Side-chain replacements in a minibinder against a Caballeronia twin-arginine translocation signal domain-containing protein

A phenylalanine projected from a helix of the target, with a histidine about one turn before it and an arginine about one turn after. This site belonged to a twin-arginine translocation signal domain-containing protein from Caballeronia, against which variants of a 93-residue minibinder were ranked. All structures and binding outcomes described here were computed, and none was measured.

Target sequence: MRHARREFLAGASLAAAGAWALPPASMPGDVDSDHDRSRLTVVVDESLADSRAFALRARMQGARIVPSRNEIGMLWFERLLPAASRGDALAGLTSHADAFLLTRFALASGMRVTRRPLGAHALVAWRIERDA

Starting binder sequence: MSEEDRMAEEIRRIETLDEAEEFVKRQIEKVAKALPEALRQGRKSAGVLYITLHDDLDYVKEAKEKGGEEGEEKLEDLKEYLLEATERAKKAR

Structure prediction before any mutation:
Amino acid sequence: MRHARREFLAGASLAAAGAWALPPASMPGDVDSDHDRSRLTVVVDESLADSRAFALRARMQGARIVPSRNEIGMLWFERLLPAASRGDALAGLTSHADAFLLTRFALASGMRVTRRPLGAHALVAWRIERDA
Amino acid sequence: MSEEDRMAEEIRRIETLDEAEEFVKRQIEKVAKALPEALRQGRKSAGVLYITLHDDLDYVKEAKEKGGEEGEEKLEDLKEYLLEATERAKKAR
């Protein structure tokens, strides 16, 4: 496990480095006009400062924020899969364990998953979306 | 020593994909025996755990098919996940 001071500095960088998982800022005329299907749902792990920073950035862009509660599998079935079924993209900056499980469930549901470990594999930025 | 501590030690001792497969199969058997009662009591999380363990087994089989360095990377990813999941279960007690 990394030293706490080093994790703090890496955490600030990781939140910014994870921004690729968020949709780009909309341009007039370039936005999918079917706005009832274009929402982003973001998972936050409230115990992780970097996850909270990532979620705050996403919220400022209009994303729906859902907290994990150490029950990521239940969150998938109760909240995340329904959101994806409505057309939401899903994203987060979370622990390896959460990213691992969500990746497996998303792939089993036929969805596209992109993920990048950040730092020394302590955190993973990920994005889940239906095939375009 | 807690049950979760013993499980974490067992997970750490896993060195091969065959050992990982046997570990996951044992967890499936344990959960399967408890699942009917858990579901009767309305504990949906037991059902999710059962589904998760079967996916873990599929993951190990996929890793065995890949073999080599990729198979070893998959084994380490699984162990890291299992250790974190075990630690979370300990904290939730």

The starting binder met the target through its third and fourth helices. On helix 3, K44, S45 and V48 lay against target M74, with V48 also reaching target G73 and F77. Binder T52 touched target L101, binder Y59 rested on target F100 and R104, and binder D55 and E62 formed salt bridges with that arginine. On helix 4, D77, L78, E80, Y81, E84 and R88 ran along the target segment from S95 to L101.

Each round made one replacement in the current lead, meaning the best design up to that point, and compared the variant with it. The starting binder was the first lead.

Round 1. R88L on the binder brought predicted binding down relative to the current lead. The helix 4 arginine had formed a hydrogen bond with target S95 and a salt bridge with target D98. Leucine could form neither, and the binder adopted a different pose in which L88 lay against target A49 and D50. The polar contacts had probably helped to fix the original placement.

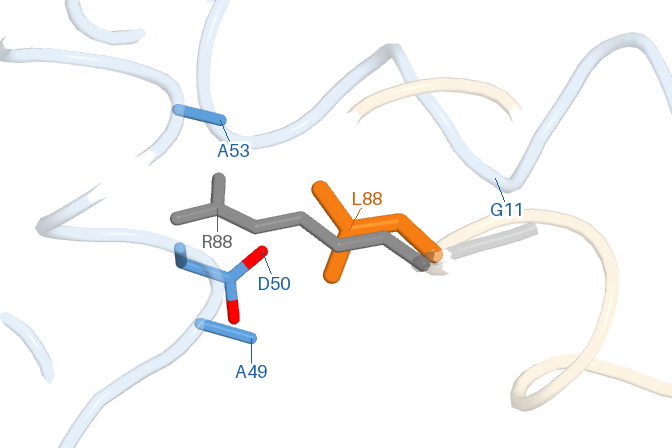
R88L near target A49 and D50, with the earlier binder overlaid on the variant's pose, the old side chain gray, the new one orange and target residues blue. Throughout, dashed lines are the polar contacts of just the one model drawn; a bond that most other predictions lack is treated as absent in the text.

Round 2. With L78F, binding was expected to decrease sharply relative to the current lead. L78, on helix 4, had rested against target F100, whereas the variant could not be placed on the target with confidence. Although two phenyl rings can pack well together, the larger and stiffer side chain may not have fitted the space available to leucine.

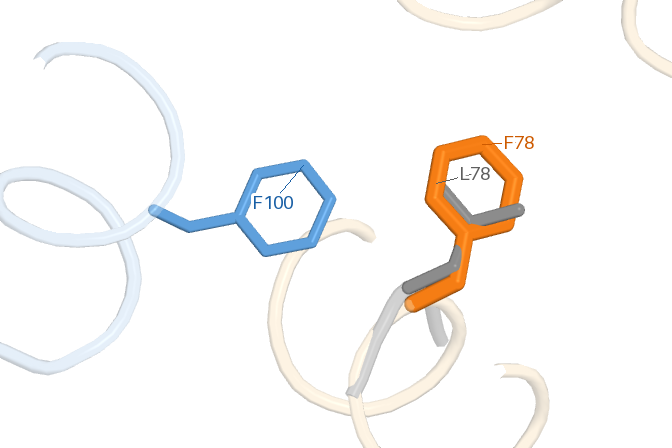
L78F beside target F100, with the variant overlaid on the earlier pose.

Round 3. The R88H form of the binder was predicted to grip the target far less tightly than the current lead. No reliable arrangement replaced the one in which arginine bonded to target S95 and D98. Histidine is polar, but it is shorter and mostly uncharged at neutral pH, so it probably lacked the reach and charge to pair with the aspartate.

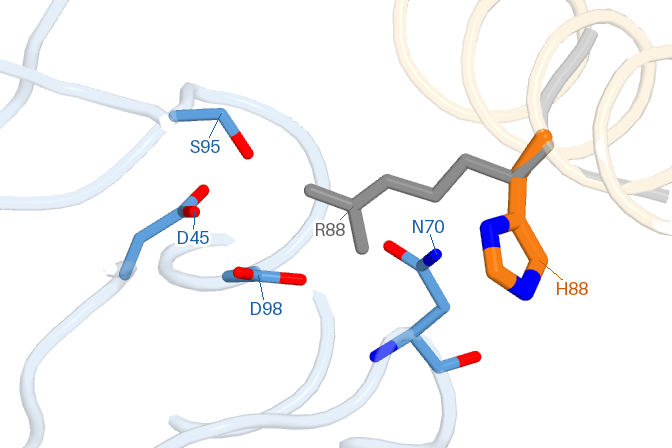
R88H overlaid on the earlier pose, with target D45, N70, S95 and D98.

Round 4. As a result of Y81F, modelled affinity decreased greatly. The helix 4 tyrosine had contacted target A97, F100 and L101, and with phenylalanine the binding mode became uncertain. Only the hydroxyl group had been removed, and no hydrogen bond from it to the target had been seen, so the contacts did not explain the size of the loss.

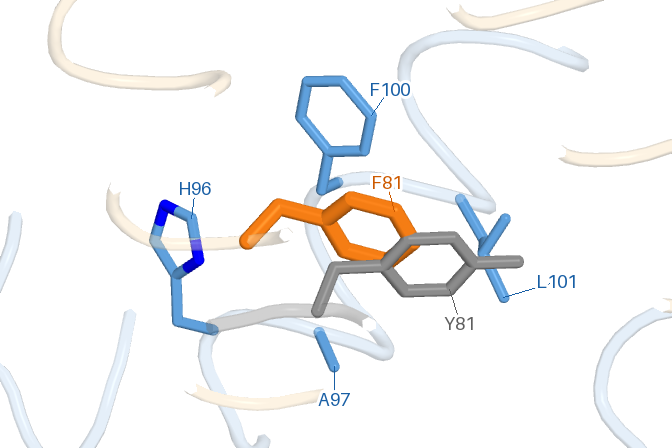
Y81F among target H96, A97, F100 and L101.

Round 5. The binder with E84M was a much weaker predicted hit than the current lead. E84, on helix 4, had lain against target A97 and hydrogen-bonded to its backbone. Methionine instead touched target R52 and A53, with the binder docked differently. This suggested that the carboxylate helped to locate helix 4 in a way that a nonpolar chain of similar length could not.

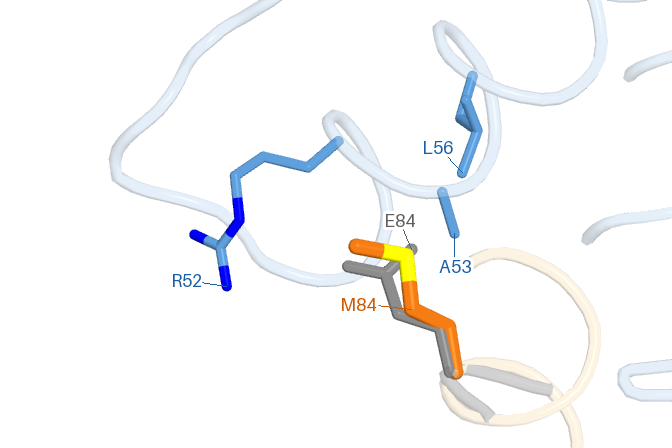
E84M near target R52, A53 and L56, with the earlier binder overlaid on the variant's pose.

Round 6. E62Y on the binder sent computed binding far below that of the current lead. The helix 3 glutamate had formed a salt bridge with target R104, and the variant had no well-defined position on the target. An aromatic ring can stack against arginine, but here it apparently could not substitute for an opposite charge.

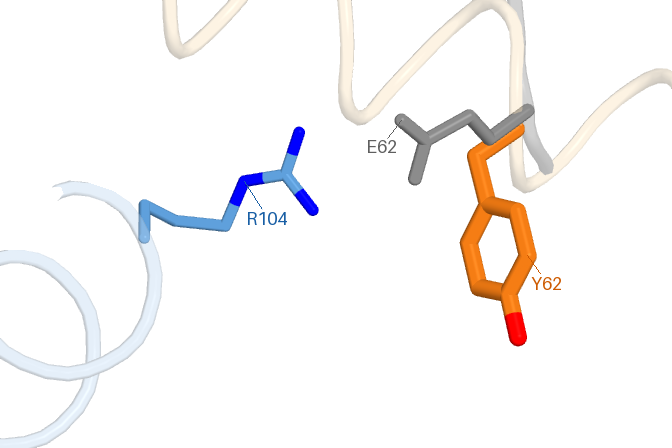
E62Y overlaid on the earlier pose, beside target R104.

Round 7. With E80H, binding was expected to stay about level with the current lead. Glutamate and histidine at this helix 4 position both leaned on target H96, which suggested that the contact did not depend on a negative charge. The replacement offered no clear advantage and was not carried forward.

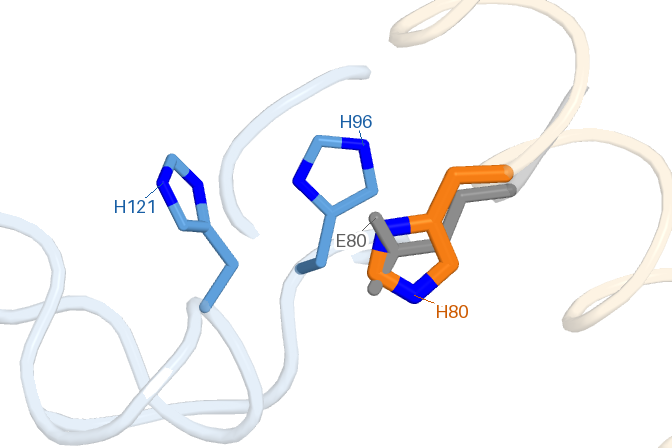
E80H with target H96 and H121.

Round 8. The R88Y form was predicted to hold the target much less tightly than the current lead. Where arginine had engaged target S95 and D98, tyrosine gave no dependable complex. Its hydroxyl can donate a hydrogen bond, but a rigid, neutral ring was presumably a poor substitute for a flexible cation beside the aspartate.

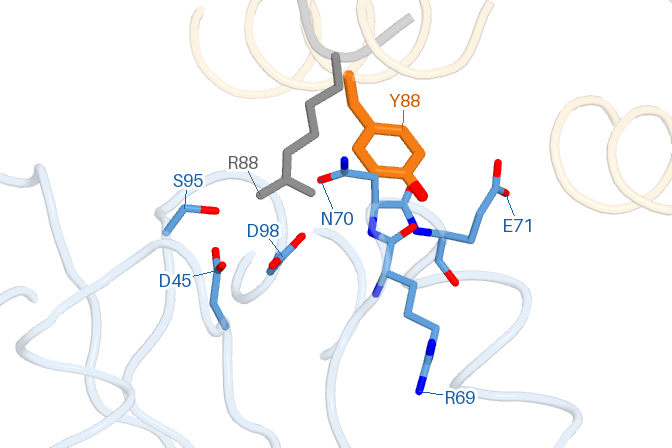
R88Y overlaid on the earlier pose, with target residues including N70, S95 and D98.

Round 9. As a result of E84K, predicted affinity fell steeply. Glutamate had accepted a hydrogen bond from the backbone of target A97, and the lysine variant could not be docked reliably. Lysine reversed the charge and could not act as an acceptor, either of which may have unsettled this part of the interface.

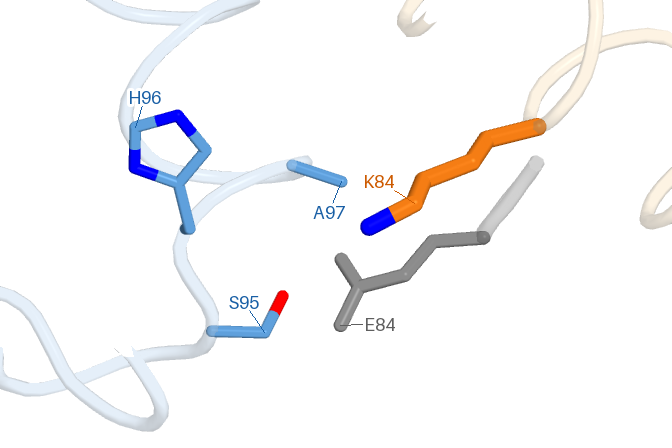
E84K beside target S95, H96 and A97.

Round 10. The binder with S45F was computed to be a far weaker hit than the current lead. The small helix 3 serine had sat against target M74, and phenylalanine left the binder's placement unresolved. Methionine often packs well with aromatic rings, so a lack of room seemed a likelier cause than unsuitable chemistry.

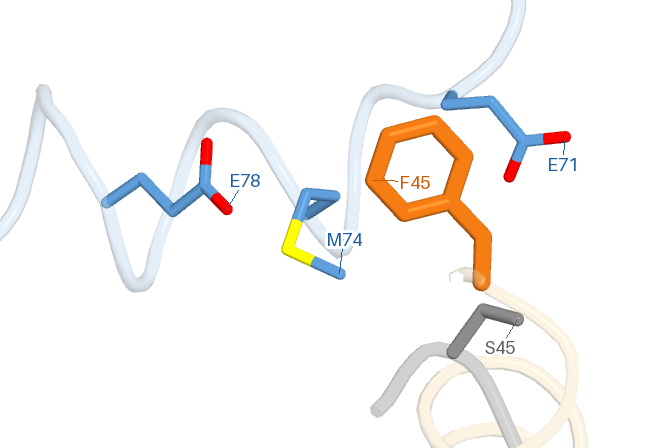
S45F with target E71, M74 and E78.

Round 11. E84D on the binder lowered predicted binding greatly relative to the current lead. Aspartate kept the negative charge but was one methylene shorter, and no trustworthy bound structure emerged. Charge alone was therefore insufficient, and the carboxylate probably needed the full length of glutamate to reach the backbone of target A97.

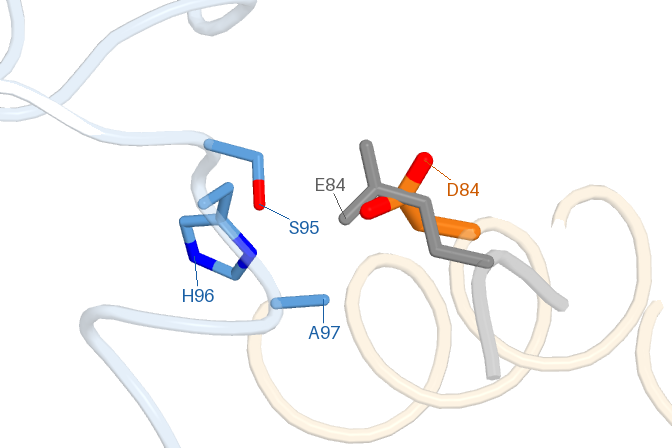
E84D beside target S95, H96 and A97.

Round 12. With Y81V, binding was expected to drop far below that of the current lead. Tyrosine had covered target A97, F100 and L101, whereas the valine variant found no convincing position. A short, branched side chain probably could not span that surface. Size was not the whole explanation, however, since phenylalanine had also fared poorly.

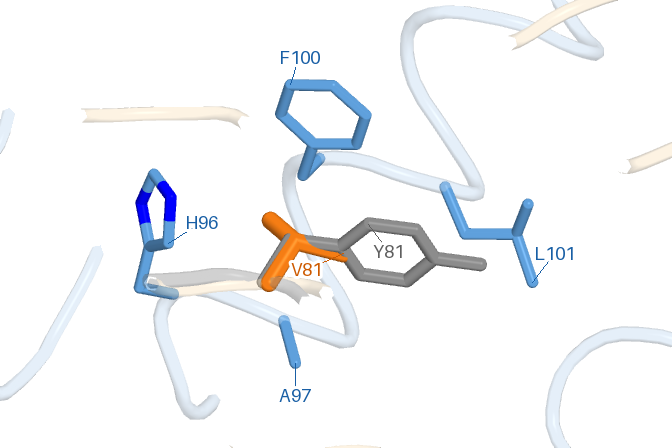
Y81V overlaid on the earlier pose, with target H96, A97, F100 and L101.

Round 13. The R88P form was modelled as gripping the target less tightly than the current lead. The bonds to target S95 and D98 disappeared, the binder docked differently, and proline made no consistent contact. Proline can also distort a helix, but loss of the arginine's interactions was the feature common to all replacements here. The contacts did not explain why proline and leucine cost less than histidine and tyrosine.

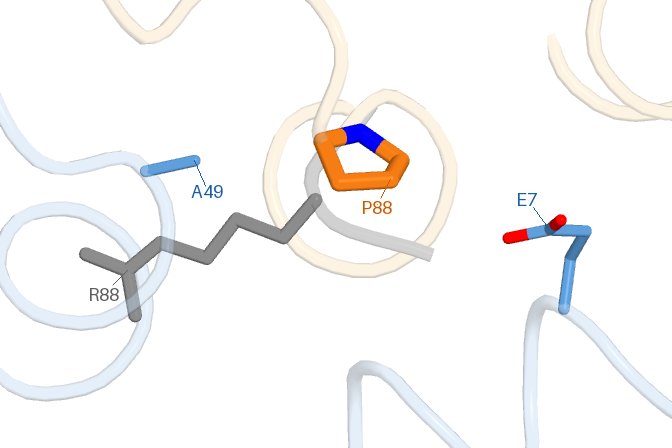
R88P with target E7 and A49, the earlier binder being overlaid on the variant's pose.

Round 14. As a result of E84G, computed affinity decreased sharply. Glycine removed the side chain that had touched and hydrogen-bonded to target A97, and the geometry of the complex became uncertain. Added flexibility in helix 4 may have contributed, although the methionine, lysine and aspartate results pointed to a specific need for glutamate.

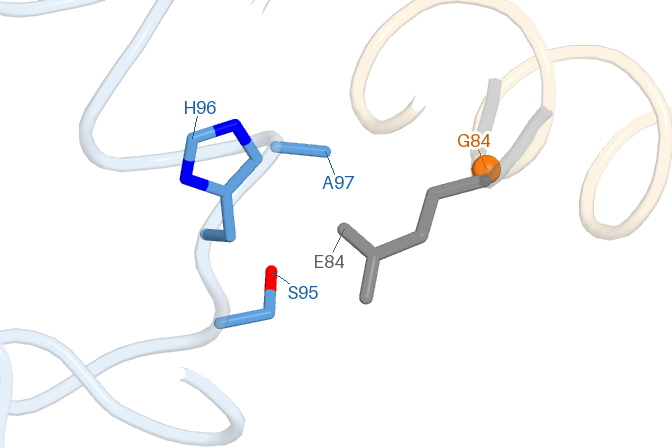
E84G overlaid on the earlier pose, with target S95, H96 and A97.

Round 15. The binder with D56L was a much stronger predicted hit than the current lead. The helix 3 aspartate had only grazed target F100, whereas leucine settled against the ring. The gain plausibly came from offering an aromatic surface a nonpolar partner in place of a charge that is costly to bury. Elsewhere, binder R88 gained a contact with target N70, and binder L78 lost its contact with target F100. The D56L variant became the current lead.

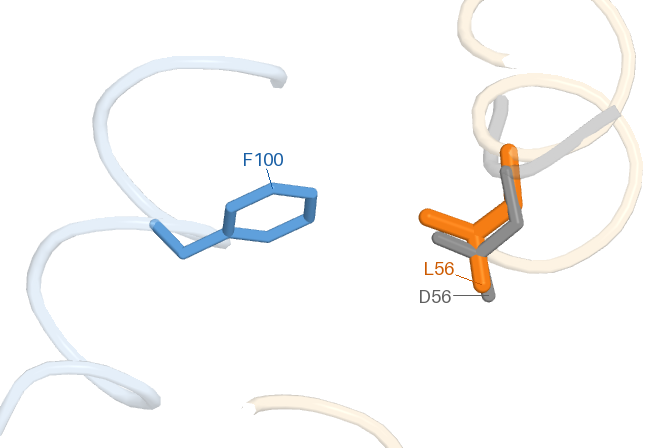
D56L beside target F100.

Round 16. D55L on the binder raised predicted binding above that of the current lead. The helix 3 aspartate had touched target R104 and formed a salt bridge with it. Leucine gave up the bridge but stayed against the arginine and also reached target F105 and A108. The wider nonpolar contact apparently outweighed the lost ion pair, perhaps because binder E62 still paired with the arginine. Binder L78 returned to target F100, and binder R88 lost its contact with target N70. The variant, carrying D55L and D56L, became the current lead.

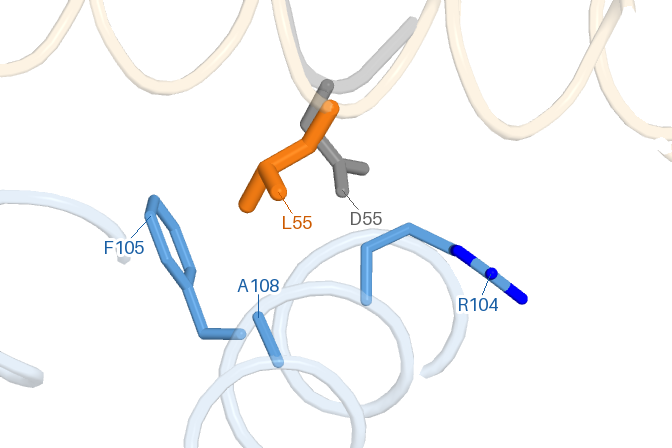
D55L with target R104, F105 and A108.

Round 17. With D77Y, binding was expected to decrease relative to the current lead. D77, on helix 4, had made a backbone hydrogen bond to target H96 and touched both that residue and target F100. Tyrosine kept these interactions and added packing and a hydrogen bond with target R115, but the binder shifted and its L55 lost contact with target A108. Accommodating the ring may have cost more in overall fit than the new contacts returned, and D77 was retained.

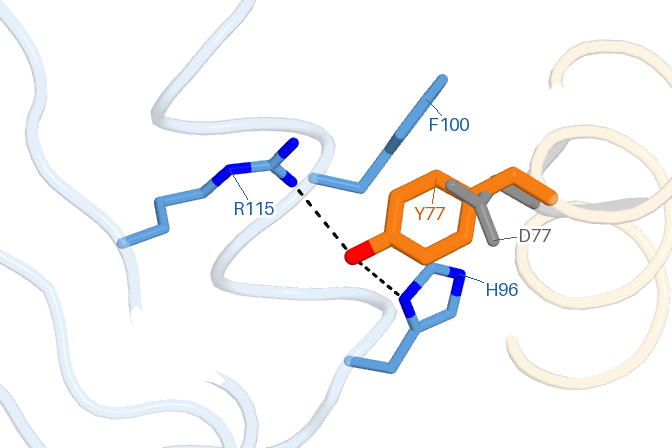
D77Y with target H96, F100 and R115.

Round 18. The V48H form was predicted to grip the target less tightly than the current lead. Like valine, histidine at this helix 3 position lay against target G73, M74 and F77, and it added a hydrogen bond to the M74 backbone. However, binder K44 and S45 came away from target M74, and binder L55 from target R104. The larger, more polar side chain probably disturbed the seating of the helix, and V48 was retained.

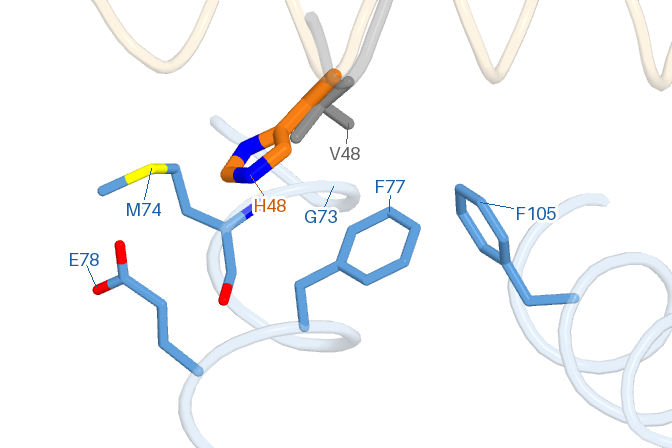
V48H among target G73, M74, F77, E78 and F105.

Round 19. After L55V, modelled affinity held at about the level of the current lead. Valine kept the contacts with target R104 and F105 but did not reach A108, and binder K74 came close to the similarly charged target R104. Neither change had a clear net cost, which suggested that nonpolar contact with target R104 and F105 was the main requirement at this position. The replacement was not carried forward.

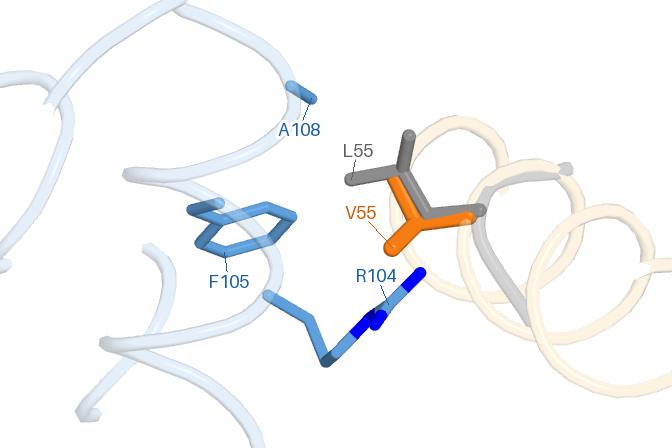
L55V with target R104, F105 and A108.

The best design overall was the lead from round 16, which differed from the starting binder by D55L and D56L. Its predicted binding was far stronger than that of the start, and its interface was modelled with confidence.

Final binder sequence: MSEEDRMAEEIRRIETLDEAEEFVKRQIEKVAKALPEALRQGRKSAGVLYITLHLLLDYVKEAKEKGGEEGEEKLEDLKEYLLEATERAKKAR

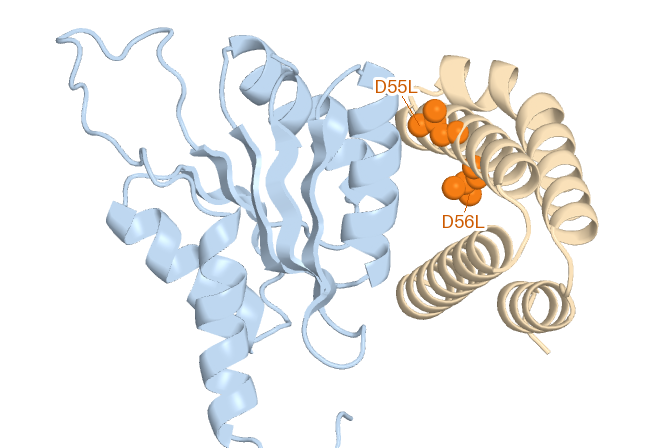
The whole final complex, with the target pale blue, the binder pale orange and the side chains changed by D55L and D56L shown as orange spheres.

Taken together, the predictions favored a binder that covered target F100, L101 and F105 with largely nonpolar side chains. Leucine at binder position 56, facing target F100, gave the largest gain. At binder position 55, leucine outperformed aspartate despite the loss of a salt bridge, and valine served about as well as leucine. Binder position 78 favored leucine over phenylalanine, and position 81 favored tyrosine over both phenylalanine and valine. Against the target patch of G73, M74 and F77, the compact binder residues S45 and V48 were preferred to the larger ones tried. Binder K44, I51, T52 and Y59 also contacted the target in the final model but were not varied.

Around this core, the predictions favored polar side chains of particular charge and length: binder E62 for target R104, binder E84 for target S95 and the A97 backbone, and binder R88 for target S95 and D98. Binder position 80 was more permissive and accepted glutamate or histidine. The features to avoid, by these predictions, were aspartate at binder positions 55 and 56, replacement of Y81 or the polar anchors, and bulky rings at positions 45, 48, 77 and 78, even where a ring added a hydrogen bond.